Scientist: A phenylalanine on a short strand is the only aromatic residue at this site on the target, a putative pre-16S rRNA nuclease from a Candidatus Saccharibacteria bacterium.

The target sequence is MEAKEILGLDLGAERTGIARASNVARLAEPLMSVPTKDAISTIRKYTSEHKVEAIAIGLPRNLSGEETKQTQWVREWTDKAKQKLAIPAYWQDEATTSLLAEAKIQNSKFKIQNVDEHSLAAAILLQDFLDGAEADRMAV

The starting binder, a nanobody numbered sequentially along its chain, is EVQLVESGGGLVQAGESLRLSCAASGSTFGILAMGWYRQPPGKQREGVAAIILGVATAYAESVKGRFAISKANAKNTVYLQMNSLRPEDTAVYYCKVIQGRRDYWGQGTQVTVSS

How does it sit?

Colleague: Every structure and binding effect here is a model prediction, not an experimental finding. The binder's CDR2 region lies along that strand, at target Phe110 to Ile112, and against the helix carrying Leu120 and Ile124. CDR1 and CDR3 meet target Leu99. Each candidate is compared with the parent sequence, the best design so far.

Scientist: The first candidate is D103L, in CDR3, where Asp103 has no steady target contact. Does binding go down?

Colleague: Yes, predicted binding falls, and no reliable pose emerges. Lost contacts can't explain it, though the aspartate may support the loop's shape.

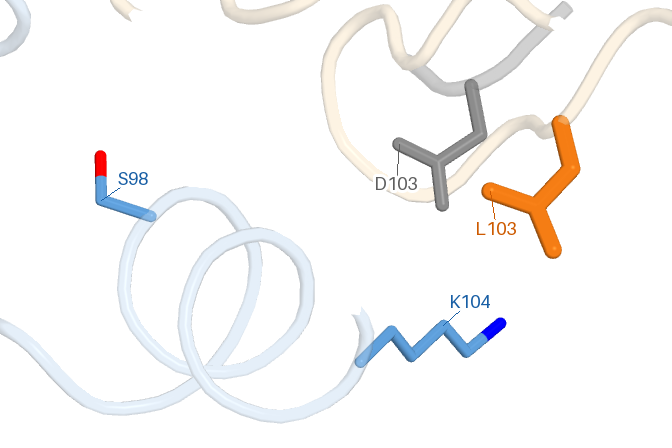
D103L near target Ser98 and Lys104, with the old side chain gray, the new one orange and target residues blue. The close-ups each come from a single predicted structure, whose polar contacts are dashed; a bond that most other predictions lack is treated as absent in the text.

Scientist: CDR3's Arg101 rests on target Thr96 and forms a salt bridge with Asp128. What is the impact of R101A?

Colleague: Predicted binding is about unchanged, so the parent sequence stays. Alanine makes no lasting contact, which suggests that bridge adds little here, perhaps because water competes for exposed charges.

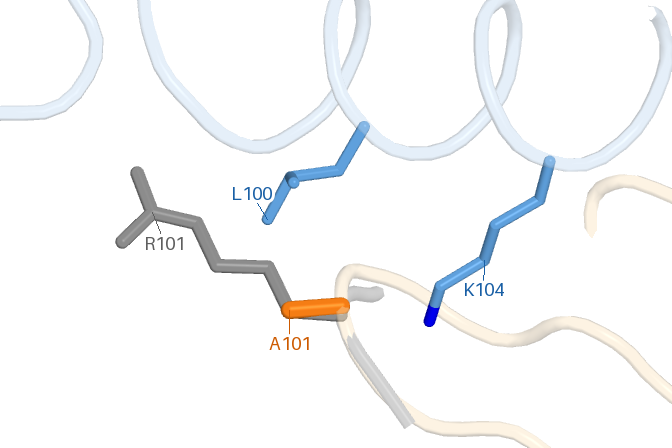
R101A near target Leu100 and Lys104, with the old binder laid onto the new pose.

Scientist: What happens with A58W/R101N? Besides replacing that arginine, it changes CDR2's Ala58, which sits against target Phe110 and Ile112.

Colleague: Binding probably deteriorates sharply, with no trustworthy pose. Since Arg101 seems dispensable, I suspect tryptophan crowds the strand, but neither swap is tested alone.

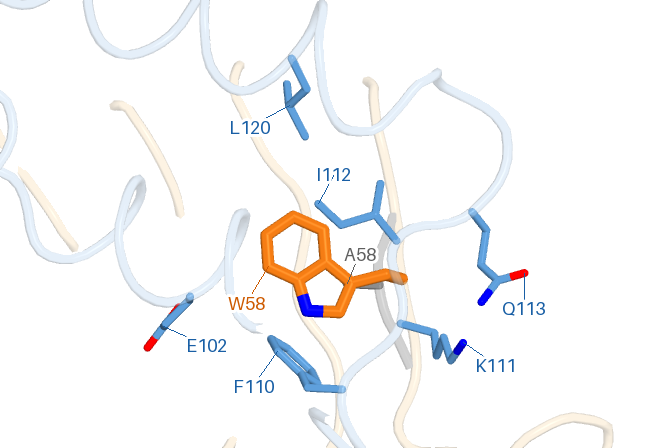
A58W laid onto the parent pose, near target Phe110, Ile112 and Leu120.

Scientist: Does the binder attach better with D103G, at that noncontacting CDR3 aspartate?

Colleague: No, it is predicted to attach less well, and its placement is uncertain. Both a greasy side chain and none at all fare worse, so the aspartate itself may matter.

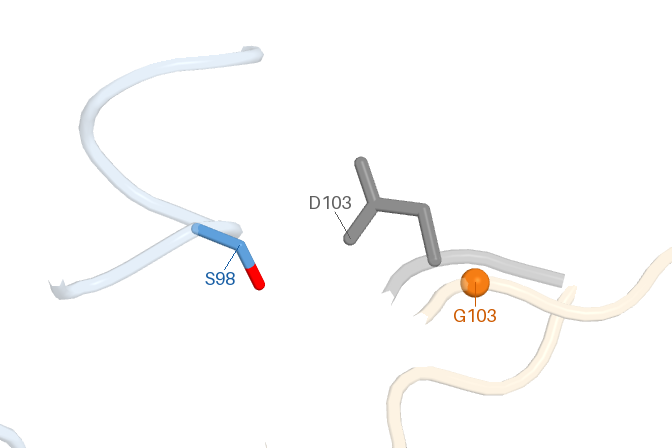
D103G near target Ser98.

Scientist: Ala56 in CDR2 nestles against target Val115 and Leu120. Does A56L lower binding?

Colleague: Yes, steeply in the prediction, which finds no convincing pose. Leucine suits those hydrophobic neighbours chemically, but the space probably fits little more than a methyl group.

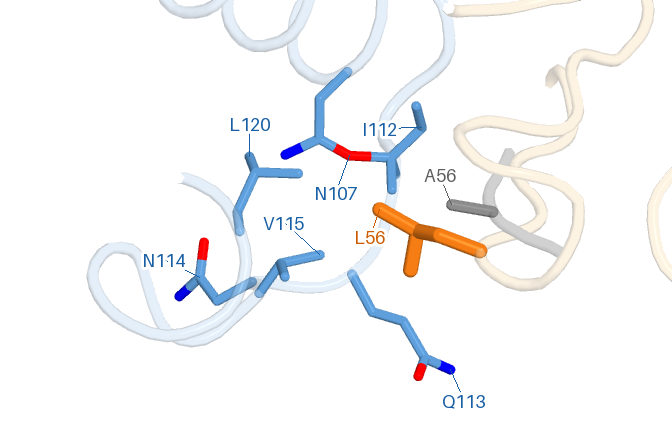
A56L among target Ile112, Val115 and Leu120.

Scientist: V55A/A56G also changes the neighbouring Val55, which touches target Pro30 and hydrogen-bonds to Asn114 through its backbone. What is the effect?

Colleague: Computed binding strength drops greatly, and the pose is unresolved. Trimming both side chains may remove hydrophobic contact and loosen the loop, though their shares can't be separated.

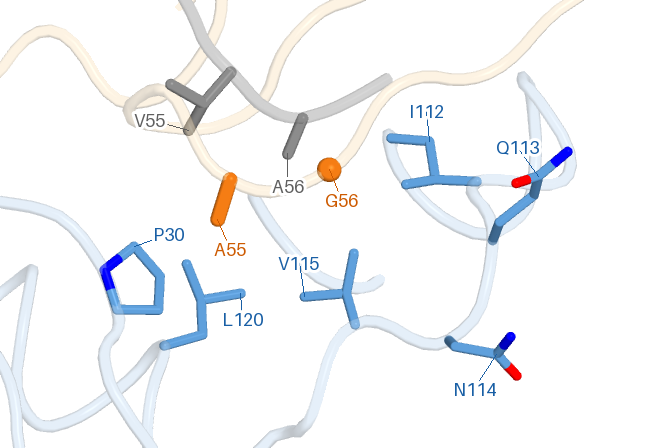
V55A/A56G near target Pro30, Asn114, Val115 and Leu120.

Scientist: Gly30 in CDR1 and Gly100 in CDR3 make no steady target contact. What happens with G30R/G100R?

Colleague: Binding probably improves, and this becomes the parent sequence. Arg30 forms a salt bridge with target Asp131 and a hydrogen bond to the backbone of Arg26, while Arg100 just grazes Asp131 and Gly132. The binder's Tyr37 and Ala50 now reach target Leu99, and Val55 leaves Pro30. Long, positive side chains plausibly suit this acidic helix end, but the credit belongs to the pair.

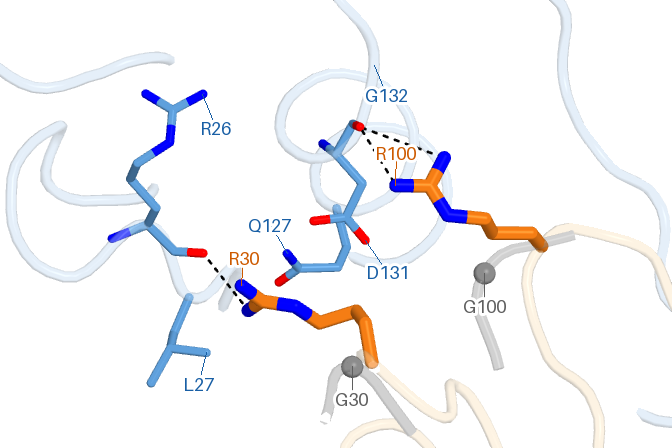
G30R/G100R near target Arg26, Asp131 and Gly132.

Scientist: In this parent sequence, CDR1's Leu32 only brushes target Thr97. Does L32K attach better?

Colleague: No, the model has it attaching less well, even though lysine gains a salt bridge with target Asp128. The bridge may not repay the cost of drawing a charge out of water.

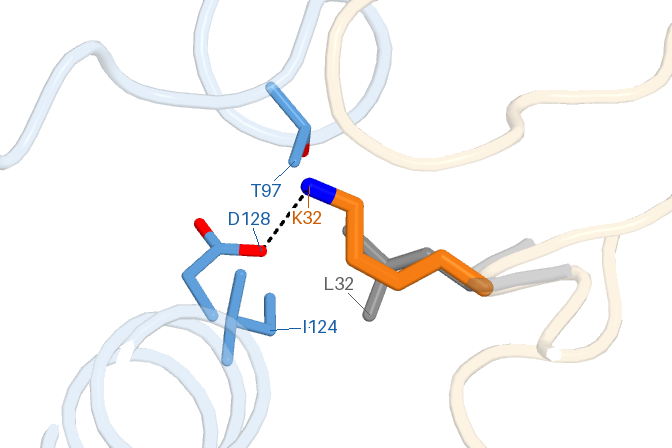
L32K near target Thr97, Ile124 and Asp128.

Scientist: R30Y/D103F replaces Arg30, with its links to target Arg26 and Asp131, and Asp103, which now hydrogen-bonds to target Ser98. Does binding go down?

Colleague: Yes, the predicted loss is large, with no dependable pose. Tyrosine can't form the salt bridge and phenylalanine can't make the hydrogen bond, so either could contribute.

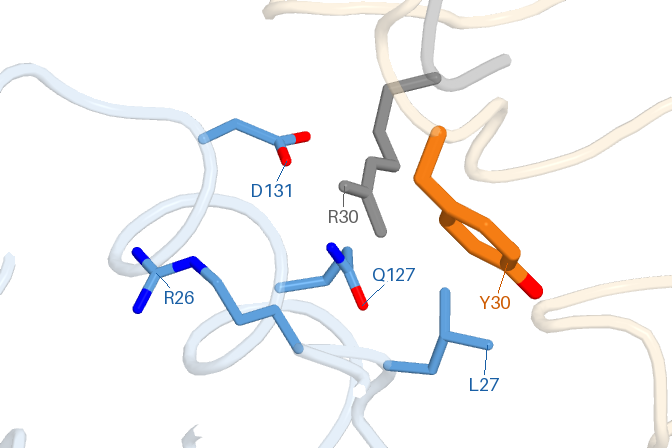
R30Y near target Arg26, Gln127 and Asp131.

Scientist: What is the impact of L32Y, again replacing the leucine that skims target Thr97?

Colleague: Predicted binding strength increases greatly, making this the parent sequence. Tyr32 lies against target Leu99, Gln127 and Asp128, and hydrogen-bonds to Asp131 and the backbone of Gln127. The binder's Ala33 and Ile52 take over from Tyr37 and Ala50 on Leu99, and Val55 regains Pro30. The ring seems to cover the hydrophobic surface while its hydroxyl reaches the polar rim.

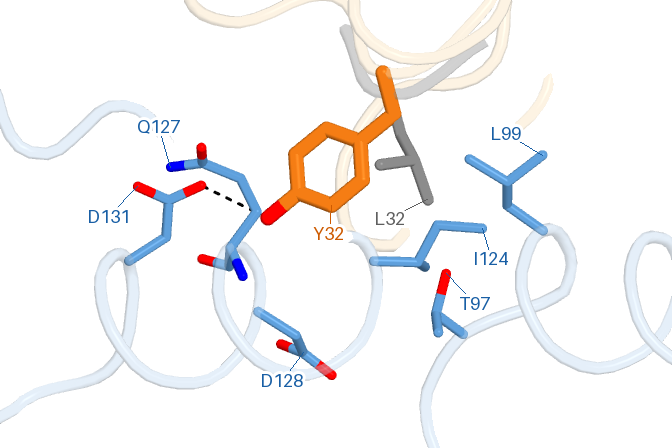
L32Y among target Leu99, Gln127, Asp128 and Asp131.

Scientist: The backbone of CDR2's Thr57 hydrogen-bonds to target Asn114 and to the backbone of Gln113. What happens with T57K?

Colleague: Binding probably deteriorates. The Gln113 bond survives, but the Asn114 bond goes, and framework Lys64 stops packing against Gln113. Threonine's branched side chain favors an extended backbone, which may keep this stretch aligned.

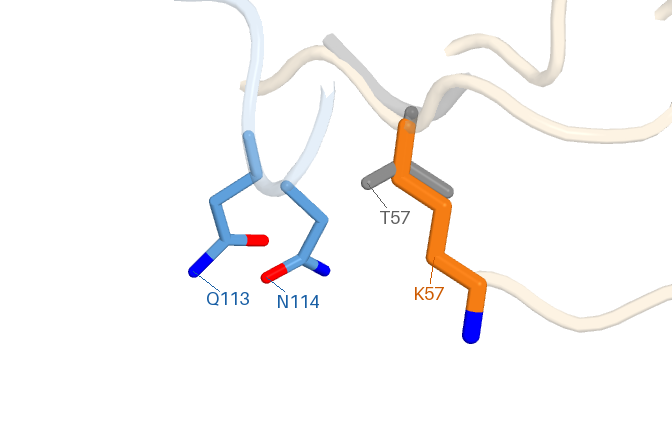
T57K beside target Gln113 and Asn114.

Scientist: Does Y32I attach better than the tyrosine, which spans target Leu99 to Asp131?

Colleague: No, it is expected to attach far less well. Isoleucine scarcely reaches target Thr97. The binder's Ala33 and Ile52 lose Leu99, and Arg100 loses a hydrogen bond to the backbone of Asp128. Hydrophobicity without the reach or hydroxyl seems insufficient.

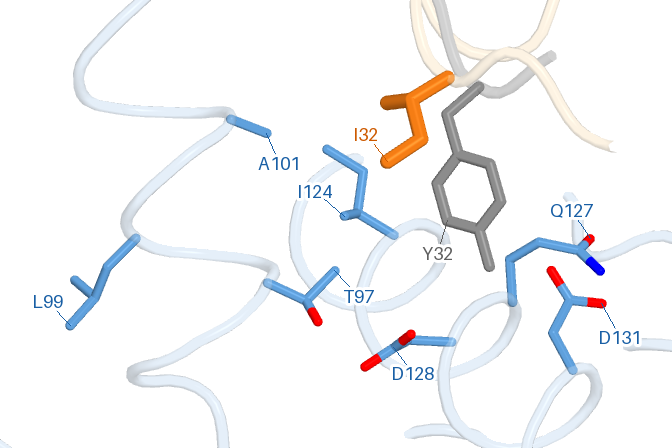
Y32I near target Thr97, Leu99, Gln127 and Asp131.

Scientist: Y32D replaces the same tyrosine with an acid. Is binding reduced?

Colleague: Yes, heavily in the model. Asp32 holds no steady contact, and the binder's Leu53 loses target Gln127. Neighbours rearrange, with Arg30 bridging to target Asp128, but don't compensate. A short, negative side chain probably can't cover Leu99 and is repelled by the target's aspartates.

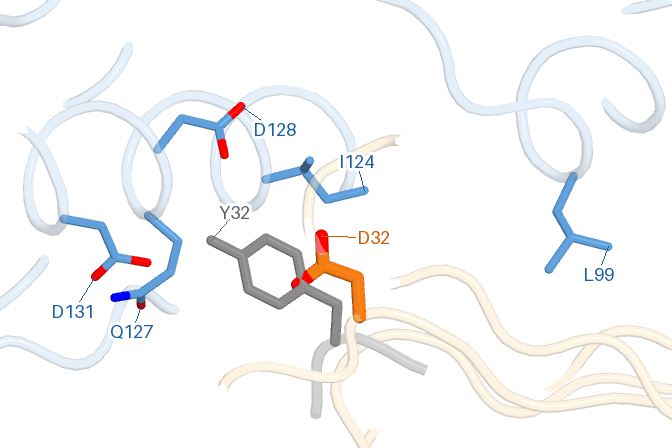
Y32D near target Leu99, Asp128 and Asp131.

Scientist: Gly54 in CDR2 has no steady contact with the target. What does G54N do?

Colleague: Computed binding strength increases, and the swap joins the parent sequence. Asn54 makes no steady contact either, so the interface doesn't explain the gain. Asparagine tolerates many turn shapes that glycine adopts and might steady the loop.

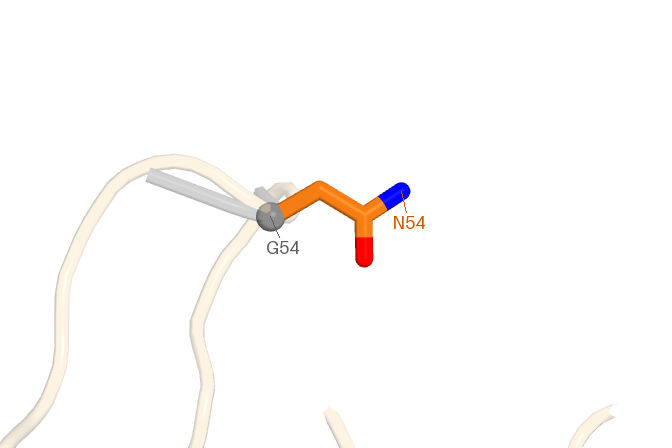
G54N, with no target residue close enough to be drawn.

Scientist: Val55 touches target Pro30, and CDR3's Ile98 touches target Leu99. What happens with V55L/I98F?

Colleague: Binding probably deteriorates a great deal. Both new residues keep those partners, but Tyr32 trades its hydrogen bonds to target Gln127 and Asp131 for one to Asp128, and Ala50 loses Phe110. Extra bulk at either position may shift the binder on its site.

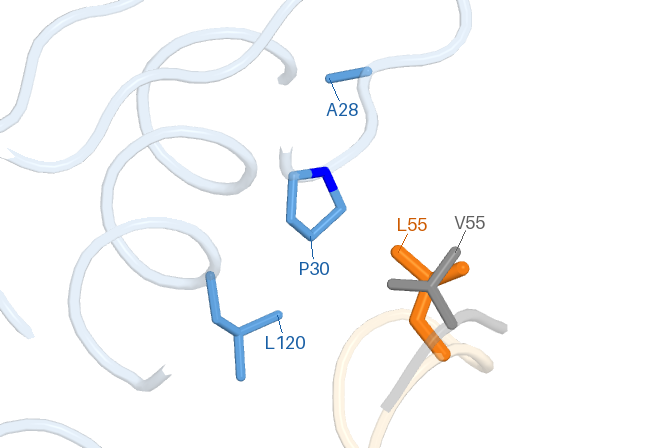
V55L near target Ala28, Pro30 and Leu120.

Scientist: Tyr32 still covers target Leu99, and now hydrogen-bonds to the backbones of Gln127 and Asp128 as well as to Asp131. Does Y32R attach better?

Colleague: No, predicted attachment is much weaker. Arg32 touches Gln127 and bridges to both aspartates, but misses Leu99. Arg30 loses its own bridge to Asp131, and Ala50 leaves Phe110. As with lysine, charge pairing appears a poor substitute for hydrophobic cover here.

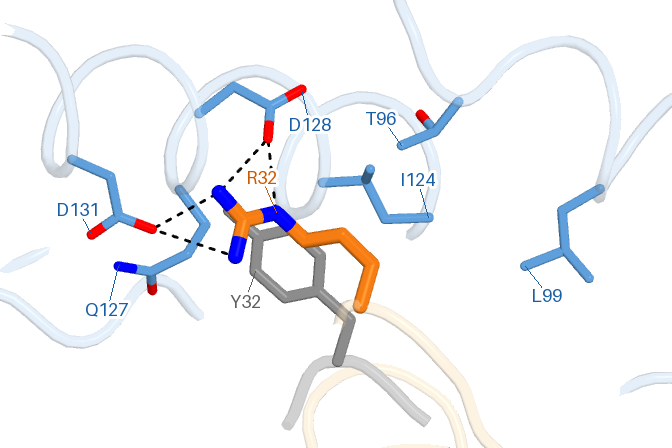
Y32R near target Leu99, Gln127, Asp128 and Asp131.

Scientist: Y32S/L53E changes that tyrosine along with CDR2's Leu53, which lies on target Ala123, Ile124 and Gln127. Does binding go down?

Colleague: Yes, far down in the prediction, with no credible pose. Serine has a hydroxyl but little reach, and glutamate brings charge to a largely hydrophobic helix face. Either could be responsible.

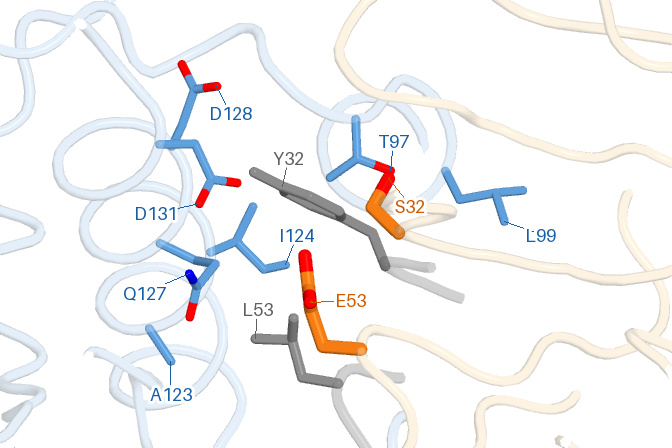
Y32S/L53E near target Leu99, Ala123, Ile124 and Gln127.

Scientist: Ala33 in CDR1 sits against target Leu99. What is the impact of A33Q?

Colleague: Modelled binding strength decreases sharply. Glutamine keeps Leu99, hydrogen-bonds to its backbone and adds target Ser98, yet Arg30 loses both Gln127 and Asp131. The longer side chain probably displaces CDR1, costing more than it gains.

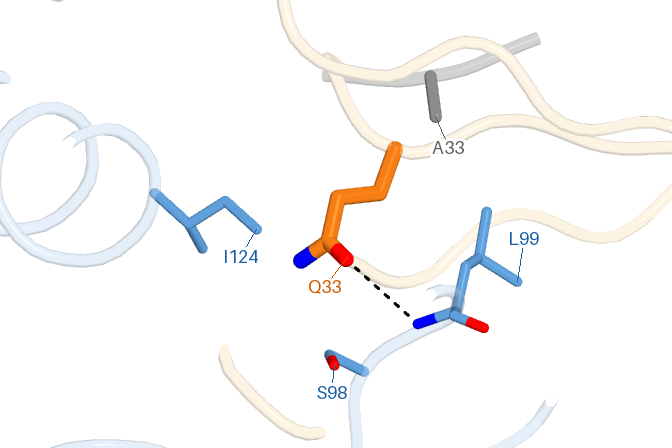
A33Q near target Ser98, Leu99 and Ile124.

Scientist: Which design is best overall?

Colleague: The one carrying G30R/L32Y/G54N/G100R. It is predicted to bind far better than the start, with a confidently modelled interface.

Its sequence is EVQLVESGGGLVQAGESLRLSCAASGSTFRIYAMGWYRQPPGKQREGVAAIILNVATAYAESVKGRFAISKANAKNTVYLQMNSLRPEDTAVYYCKVIQRRRDYWGQGTQVTVSS

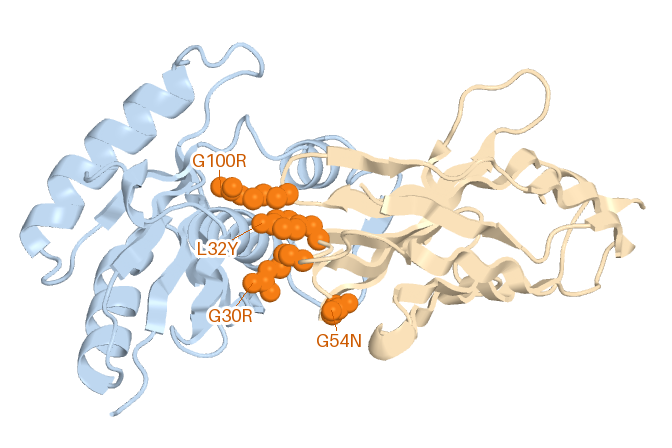
The final complex, with the target pale blue, the binder pale orange and the side chains that differ from the start as orange spheres.

Scientist: So what does this target want from a binder?

Colleague: The predictions favor tyrosine at binder position 32, joining target Leu99 to the polar rim at Gln127, Asp128 and Asp131. Aliphatic and charged alternatives all fare worse. Around it, they favor the arginine pair at 30 and 100, facing those aspartates, while Arg101 seems optional, at least in the starting design.

The binder's Ile52, Leu53, Val55 and Ile98 supply moderately sized hydrophobic contact with the target's helices and Pro30. Alanine suits the apparently tight positions 33 and 56, and probably 58 against Phe110. Thr57 and Tyr59 pair their backbones with target Gln113 and Lys111, and Lys96 bridges to target Glu102. The predictions also prefer the binder's Asn54 and Asp103, for reasons the contacts don't fully reveal.

They disfavor adding bulk in the tight spots, trimming positions 55 and 56 together, and giving up the tyrosine's packing for extra salt bridges.